# Reshaping an antibody against a Tdi1 immunity domain

The target is a gammaproteobacterial protein containing the C-terminal domain of Tdi1, an immunity protein associated with type VI secretion.

The site combines an acidic patch (Glu45, Asp46, Asp48, Glu67, Asp71), a helical surface around Pro76 and Leu77, and a stretch from Ile130 to Ile139 with exposed backbone and hydrophobic side chains.

Target sequence: MTIIQEIKEAWGWVGIEPIEIVGENDFGNLMIEDVNGRFWRLCPEDVDCKLVANNRDELNLLSKDQEFLEDWYMQPLVENAKDHLGELGIGQKYCLAIPGVLGGVYDLSNIKVSSLIEIIRFSGYLGKQIEDLPDGTQIKLKVVD

The binder is an antibody Fv, starting from: VH: DVQLKQSGPGLVQPSQSLSITCTVSGFYRSSSSLHWVRQSPGKGLEWLGVIQSGSFTNYNAAFISRLTISKDNSKSQVFFKMNSLQANDTGIYYCGRMNRYDAMDYWGQGTSVTVSS VL: DIQMTQTTSSLSASLGDRVTISCRASQDVGKNRNWYQQKPDGTVKLLIYYLTTLRSGVPSRFSGSGSGTDYSLTISNLEQEDIATYFCQQHNSGPLTFGGGTKLEIK

In silico complex, binder last:
């Protein structure tokens, strides 16, 4: 199955109709063009996939925004992960073991290496489960040995 | 640019409720969490709680029995309600957006709250 | 809960000085150490996040450092606009916690 098909299978429930990946970061974030020429950011650590640009011109403006670039590249975290977990292999990405939306910290203690395909599948599954929960649901993380 | 604007009353009678609305504008990031902190003379800055992009909440255990955070995404508003205020709840209440490193990169202007004793 | 301690509550320095503000955590909390500036009018802004990362738009005279439980904010070449109270903060375990603040004054 292609990566575009994997995105549709895992995240199609948000209404994305993907045709092309136009960018990716080392944490498996994907910038995705849809059939209508709009752009979505798939953010596995936030368990989220949302429109971020309505056309290429808006995407180009976003790509020059310093706050967006800091958020996209996550460079301090990537450098720390590389130093302690090693370089990424083909098809691999860093990821949070506990996603940020569930209270996972953005630090080495909560980072692992996984395949991009698994990150897409798991984040889409989790996102769907969370979407079905009532608003205001409290999340309390438990340390699991 | 991201802005957080707070509204709500500044003087509260003992045992009454505090309500603050935080209105958010200028977001570029598809998801974000909104946090509440207060600053008081006796305890400095205290984290009170968070509402995540998926509407999940988490509260400081010291406040969980009397604090409710909720939101209306259609108006880009987050609501803070704390019941049963006492004199030691006097302080400045802030809403703020967190970046990925749990740093508040944008702060509201603050709501000064006085609870008469 | 993790305690963040800024033992110096007030600090006086001259314009042009190098100033170091210290913060100690009750246990090692990784790199999620942040520094904030609160101006006298109550406005607060983020200076440093992830231990050493300078927020975009913050002057390069600010820097963060630390290891283990000891952390510092350094201001080189102190300027009048740096009159403020400085807070450290962590989020690694339990609730977010802040230091008590260090008020910086110009002699």
């Amino acid at each position: 199955m292609t990566i575009i098909q994997e995105i549709k299978e895992a995240w199609g429930w948000v209404g994305i109709e993907p045709i092309e990946i136009v960018g990716e970061n080392d944490f498996g974030n994907l910038m995705i063009e849809d059939v209508n020429g709009r752009f979505w950011r798939l953010c596995p650590e936030d368990v989220d996939c949302k429109l971020v640009a309505n056309n290429r011109d808006e995407l180009n403006l976003l790509s020059k925004d310093q706050e967006f670039l800091e958020d996209w590249y996550m460079q301090p975290l990537v450098e720390n992960a590389k130093d302690h977990l090693g370089e990424l292999g083909i098809g691999q990405k860093y990821c949070l073991a506990i996603p940020g939306v569930l209270g996972g910290v953005y630090d080495l203690s909560n980072i692992k290496v996984s395949s991009l395909i698994e990150i897409i599948r798991f984040s889409g599954y989790l996102g769907k489960q969370i979407e079905d929960l009532p608003d205001g649901t409290q999340i309390k993380l438990k340390v699991v040995d | 640019d991201v802005q957080l604007k707070q509204s709500g009353p500044g003087l509260v009678q003992p045992s009454q409720s505090l309500s603050i609305t935080c209105t958010v504008s200028g977001f570029y990031r598809s998801s974000s969490s909104l946090h509440w902190v207060r600053q008081s003379p006796g305890k400095g800055l205290e984290w009170l709680g968070v509402i995540q992009s998926g509407s999940f909440t988490n509260y400081n255990a010291a406040f969980i029995s009397r604090l409710t955070i909720s939101k209306d995404n259609s108006k880009s508003q987050v609501f803070f309600k704390m019941n049963s205020l006492q004199a030691n709840d006097t302080g400045i209440y802030y809403c703020g957006r967190m970046n990925r490193y749990d740093a508040m990169d944008y702060w509201g202007q603050g709501t000064s709250v006085t609870v008469s004793s | 809960d993790i305690q963040m301690t800024q033992t110096t509550s007030s600090l006086s320095a001259s314009l042009g000085d190098r100033v170091t503000i210290s913060c100690r955590a009750s246990q090692d909390v990784g790199k999620n150490r942040n520094w904030y500036q609160q101006k006298p009018d109550g406005t607060v802004k983020l200076l440093i996040y992830y231990l050493t990362t300078l927020r975009s738009g913050v002057p390069s005279r600010f820097s963060g450092s630390g290891s283990g439980t000891d952390y510092s904010l350094t201001i080189s070449n102190l300027e009048q606009e740096d009159i403020a109270t400085y807070f450290c903060q962590q989020h690694n375990s339990g609730p977010l916690t802040f230091g008590g603040g260090t008020k910086l004054e110009i002699k």

Binder residues carry H: or L: for the heavy or light chain, target residues have no prefix, and numbering runs sequentially along each chain. All structures and outcomes here come from computation, not from laboratory measurement. Each mutant is built on and compared with the incumbent, the best design so far.

## H:N58P

H:Asn58, in CDR-H2, only grazes Ile139. Here H:N58P lowers predicted binding.

The proline makes no lasting contact, and H:Phe56 loses Ile130. Proline may distort the backbone beside H:Thr57, which hydrogen-bonds to the target's main chain.

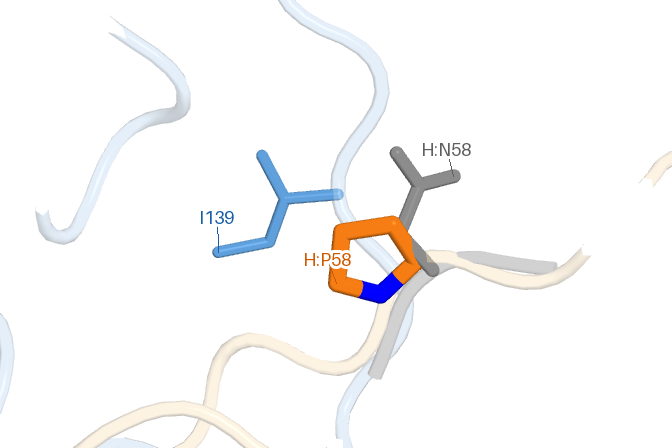
H:N58P near Ile139, with the old side chain gray, the new one orange and target residues blue. Only one of the repeated predictions is pictured each time, with dashes for its possible hydrogen bonds; only those that persist from model to model count as bonds in the text.

## L:Y50S

L:Tyr50, in CDR-L2, rests on Pro76 and Leu77 and hydrogen-bonds to Asn80 and Asp107. Introduced into this binder, L:Y50S is a major setback for predicted binding.

The complex can no longer be modelled with confidence. Serine keeps a hydroxyl but probably lacks both the reach and the surface to replace the ring.

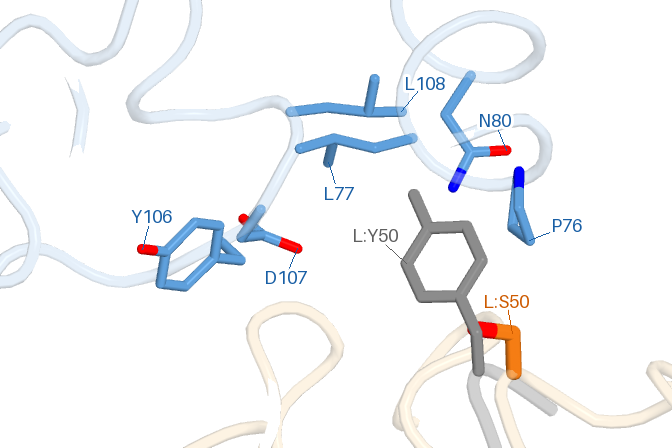
L:Y50S with Pro76, Leu77, Asn80 and Asp107.

## L:N92S

L:Asn92, in CDR-L3, brushes Val105 and Ser109. Given L:N92S, the binder is expected to bind about as well as before.

Serine still skims Val105. Exchanging small polar residues at the rim seems to matter little.

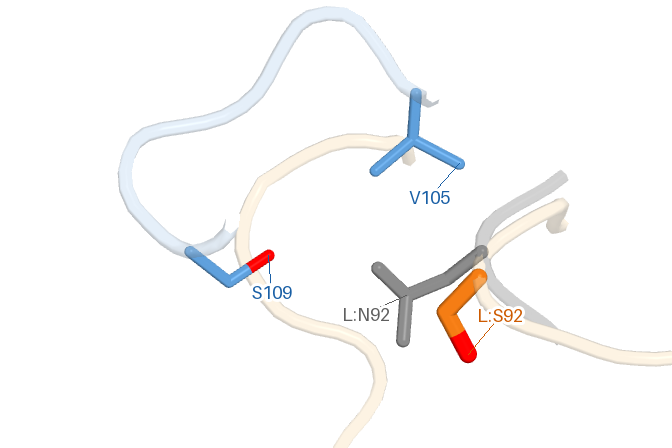
L:N92S beside Val105 and Ser109.

## H:F56I and L:T53V

H:Phe56 lies against Ile130, Leu133, Thr137 and Ile139, while L:Thr53 touches Pro76. With H:F56I and L:T53V together, the computed outcome is essentially no change.

Isoleucine retains Ile130 and Ile139, and valine retains Pro76. Nonpolar contact may be enough at both places, though opposing effects could cancel.

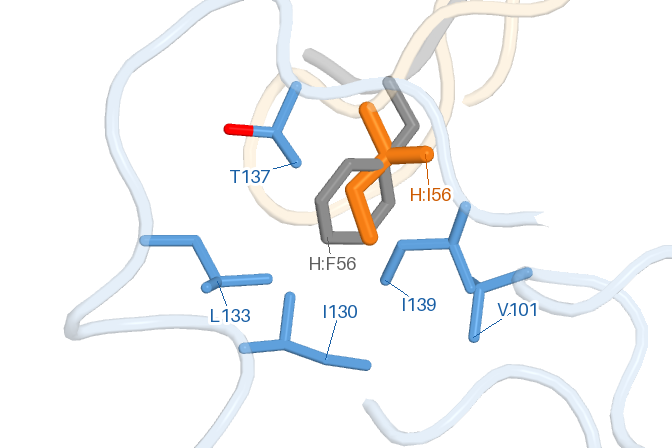
H:F56I among Ile130, Leu133, Thr137 and Ile139.

## H:Y28M and H:R100G

H:Tyr28 sits against Leu62 and Phe68. H:Arg100, in CDR-H3, forms salt bridges with Glu45, Asp46 and Asp71, and contacts Met74 and Tyr106. Carrying H:Y28M and H:R100G, the binder is predicted to bind far less readily.

Methionine keeps only Leu62, and glycine hardly reaches Tyr106. Removing a positive charge from the acidic patch is the likeliest cause, but neither replacement is tested alone.

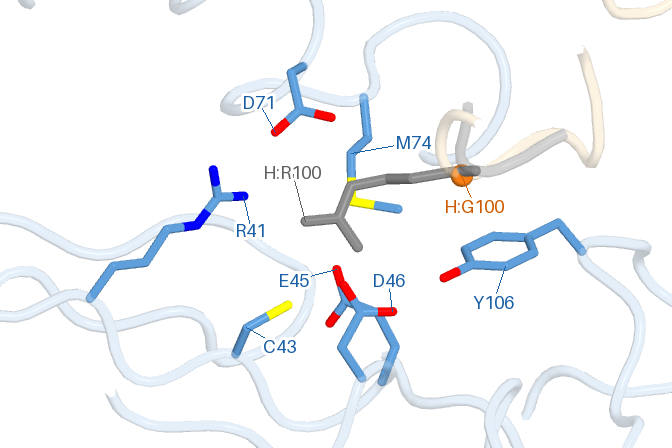
H:R100G facing Glu45, Asp46, Asp71, Met74 and Tyr106.

## L:Y50W and L:R55Y

L:Tyr50 spans Pro76, Leu77, Asn80 and Asp107, and L:Arg55 pairs with Glu67. Here L:Y50W and L:R55Y lower modelled binding.

Tryptophan covers Pro76, Leu77 and Asn80, but trades the tyrosine's hydrogen bonds for one to the Tyr106 backbone. L:Tyr55 finds no stable partner. The altered bonding, the lost salt bridge or both could be responsible.

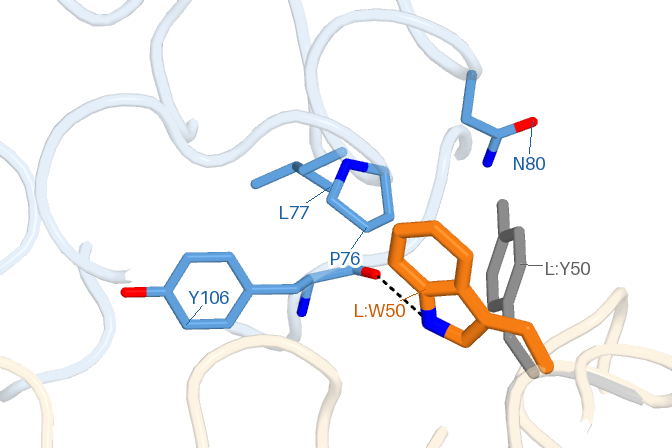
L:Y50W near Pro76, Leu77, Asn80 and Tyr106, with the old binder superposed on the new pose.

## H:S31K

H:Ser31, in CDR-H1, hydrogen-bonds to Asp46 and touches Asp48. In this binder, H:S31K is a roughly neutral change for predicted binding.

Lysine only brushes the two aspartates and forms no salt bridge. Being near acidic residues is apparently not enough without suitable geometry.

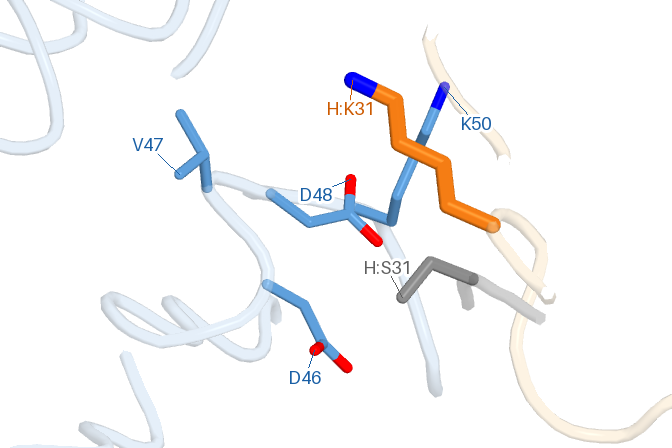
H:S31K beside Asp46 and Asp48.

## H:S55Y

H:Ser55 touches Asp135 and shares a backbone hydrogen bond with Gly136. If the binder is given H:S55Y, it is predicted to bind no differently.

Tyrosine leans on Ile130 instead, while its backbone bonds to Gly136 and Thr137. The main chain seems to do the work here.

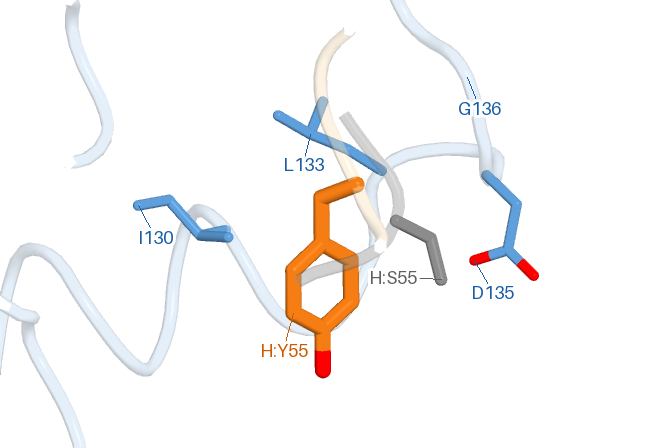
H:S55Y with Ile130, Asp135 and Gly136.

## H:F56L

H:Phe56 occupies the patch formed by Ile130, Leu133, Thr137 and Ile139. The replacement is H:F56L, and the computed outcome is an improvement.

Leucine keeps all but Leu133, and H:Thr57 settles against Gly136. A smaller side chain may let the loop sit closer, although isoleucine, alongside L:T53V, brought no gain. Some polar contacts disappear elsewhere, so the contacts explain this only partly. This mutant becomes the incumbent.

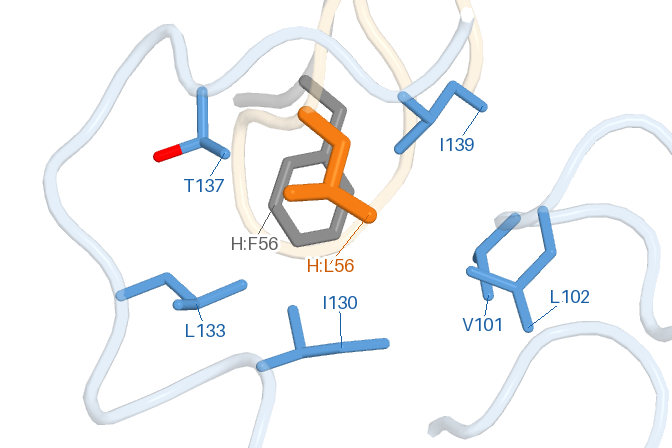
H:F56L among Ile130, Leu133, Thr137 and Ile139.

## L:Y49V

In the new incumbent, the framework residue L:Tyr49 makes only glancing contact with Glu70. With L:Y49V, the binder is expected to bind as before.

Valine has no persistent target contact, suggesting that the tyrosine contributes little by this stage.

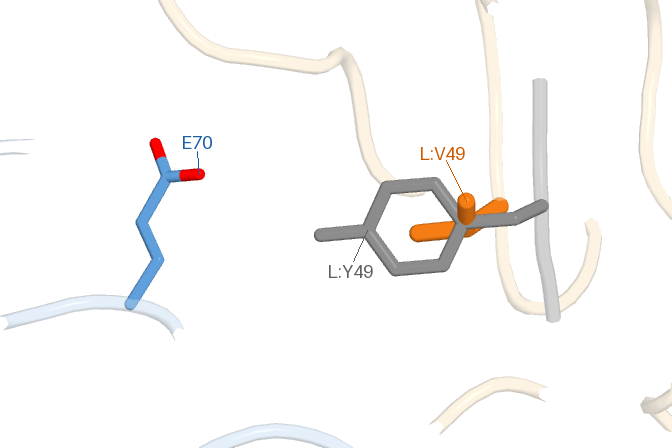
L:Y49V near Glu70.

## H:G54K

H:Gly54, in CDR-H2, just reaches Ile130. Here H:G54K raises predicted binding.

Lysine forms a salt bridge with Asp48 and lies along Ile130, which H:Leu56 gives up. H:Asn58 also gains contact with Ile139 and Leu141. Lysine plausibly suits this spot because its hydrocarbon stem meets a nonpolar surface while its tip meets an acid. The incumbent now carries H:F56L and H:G54K.

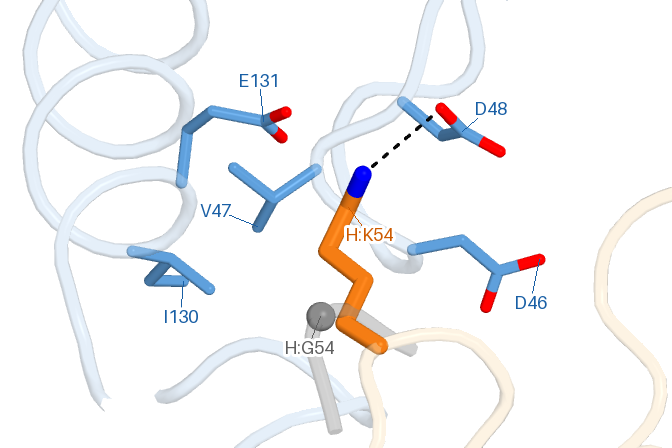
H:G54K with Asp48 and Ile130.

## H:R29W and H:L56P

H:Arg29 forms salt bridges with Asp46 and Asp71, and H:Leu56 rests on Thr137 and Ile139. Introduced together, H:R29W and H:L56P are a large setback for predicted binding.

Tryptophan lies against Leu62, Glu67, Phe68 and Asp71, but cannot replace the charge pairing. Proline touches Ile130 and Ile139, yet may strain CDR-H2. Either replacement could be at fault.

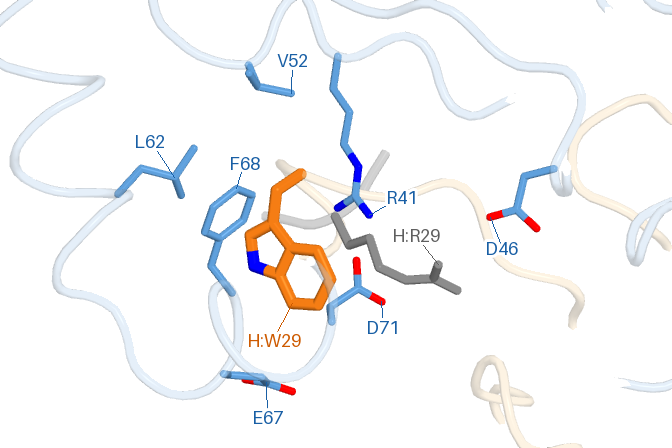
H:R29W amid Asp46, Leu62, Glu67, Phe68 and Asp71.

## H:R100K and L:S93G

H:Arg100 pairs with Glu45, Asp46 and Asp71 and contacts Met74 and Tyr106, close to the like-charged Arg41. L:Ser93 has no regular partner. Given H:R100K and L:S93G, the binder is predicted to bind better.

Lysine keeps the Glu45 and Asp71 salt bridges and the packing, but drops the Asp46 bridge and the hydrogen bond to Tyr106. Glycine lightly touches Val105 and the target's tail, and L:Asn32 gains a bond to the Tyr106 backbone. Lysine may fit more easily, or glycine may let CDR-L3 relax; their effects cannot be separated. Both join the incumbent.

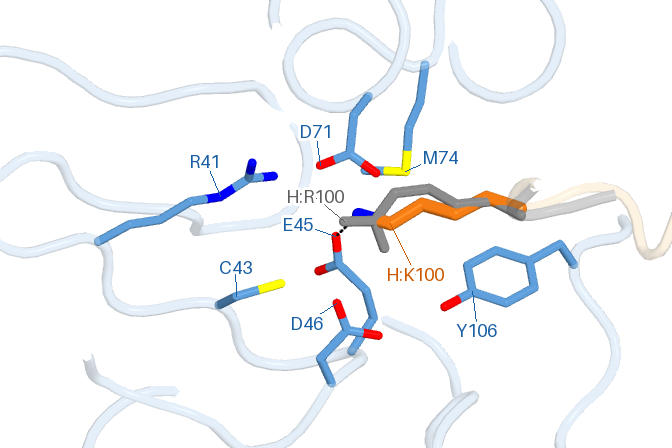
H:R100K with Arg41, Glu45, Asp46, Asp71, Met74 and Tyr106.

## H:S53L

H:Ser53 makes slight contact with Val101. After H:S53L, the modelled outcome is about the same.

Leucine reaches Asp46 and Asp48, but a nonpolar side chain probably gains little against carboxylates.

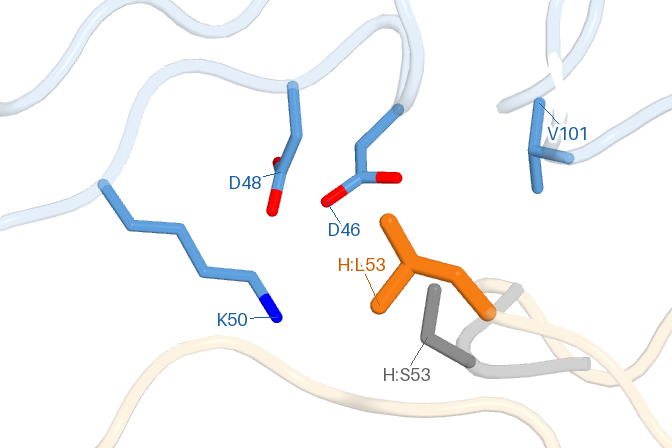
H:S53L near Asp46, Asp48 and Val101.

## H:Q52F and L:R55K

H:Gln52 rests on Val101, while L:Arg55 by now has no dependable contact. Carrying H:Q52F and L:R55K, the binder is predicted to bind much as before.

Phenylalanine adds Ile139, and lysine pairs with Glu67. Both look favorable, so the contacts do not explain the flat result.

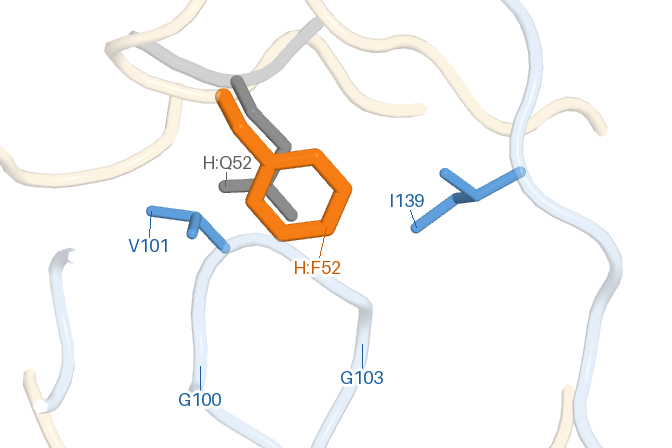
H:Q52F beside Val101 and Ile139.

## H:S55G

H:Ser55 still touches Asp135 and bonds to Gly136 through its backbone. Here H:S55G keeps predicted binding steady.

Glycine loses Asp135 but preserves the backbone bond. As with tyrosine, the side chain appears secondary.

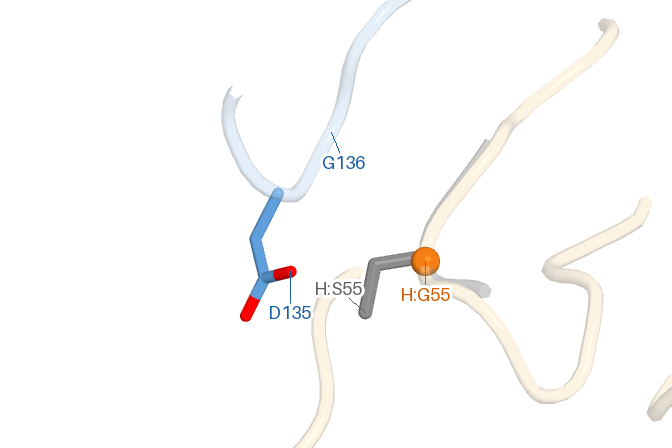
H:S55G beside Asp135 and Gly136.

## The final design

The best design combines H:G54K, H:F56L, H:R100K and L:S93G. It is predicted to bind far better than the starting antibody, with a confidently modelled interface.

Final sequences: VH: DVQLKQSGPGLVQPSQSLSITCTVSGFYRSSSSLHWVRQSPGKGLEWLGVIQSKSLTNYNAAFISRLTISKDNSKSQVFFKMNSLQANDTGIYYCGRMNKYDAMDYWGQGTSVTVSS VL: DIQMTQTTSSLSASLGDRVTISCRASQDVGKNRNWYQQKPDGTVKLLIYYLTTLRSGVPSRFSGSGSGTDYSLTISNLEQEDIATYFCQQHNGGPLTFGGGTKLEIK

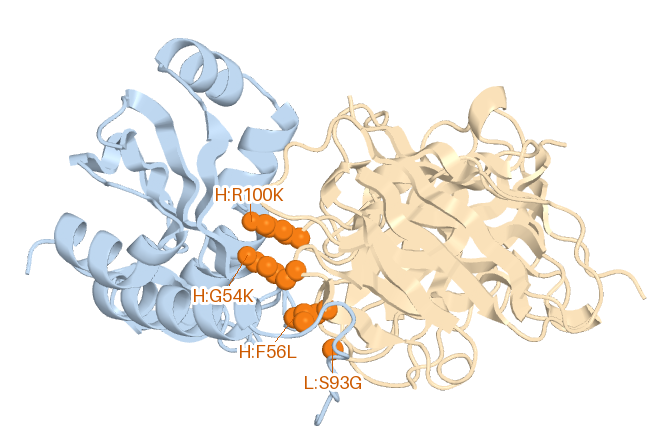
The final complex, with the target pale blue, the binder pale orange and side chains that differ from the start as orange spheres.

## What this target wants from a binder

The predictions favor long, positive side chains that actually reach the acidic patch: H:Lys54 at Asp48, H:Lys100 at Glu45 and Asp71, and H:Arg29 at Asp71. The evidence is cleanest for H:Lys54, since the other positions change only in paired replacements.

Along Gly136 to Ile139, they favor backbone hydrogen bonds from H:Ser55 and H:Thr57, with a medium-sized hydrophobic residue, preferably leucine, between them. Over Pro76 and Leu77, they favor L:Tyr50, whose ring packs while its hydroxyl reaches polar neighbors. Positions H:31, H:53, H:55, L:49 and L:92 tolerate the replacements tried without benefiting.

The predictions argue against shrinking L:Tyr50 to serine, placing proline in this stretch of CDR-H2, or removing the charge at H:29 or H:100. Extra contacts alone are no guarantee of better predicted binding.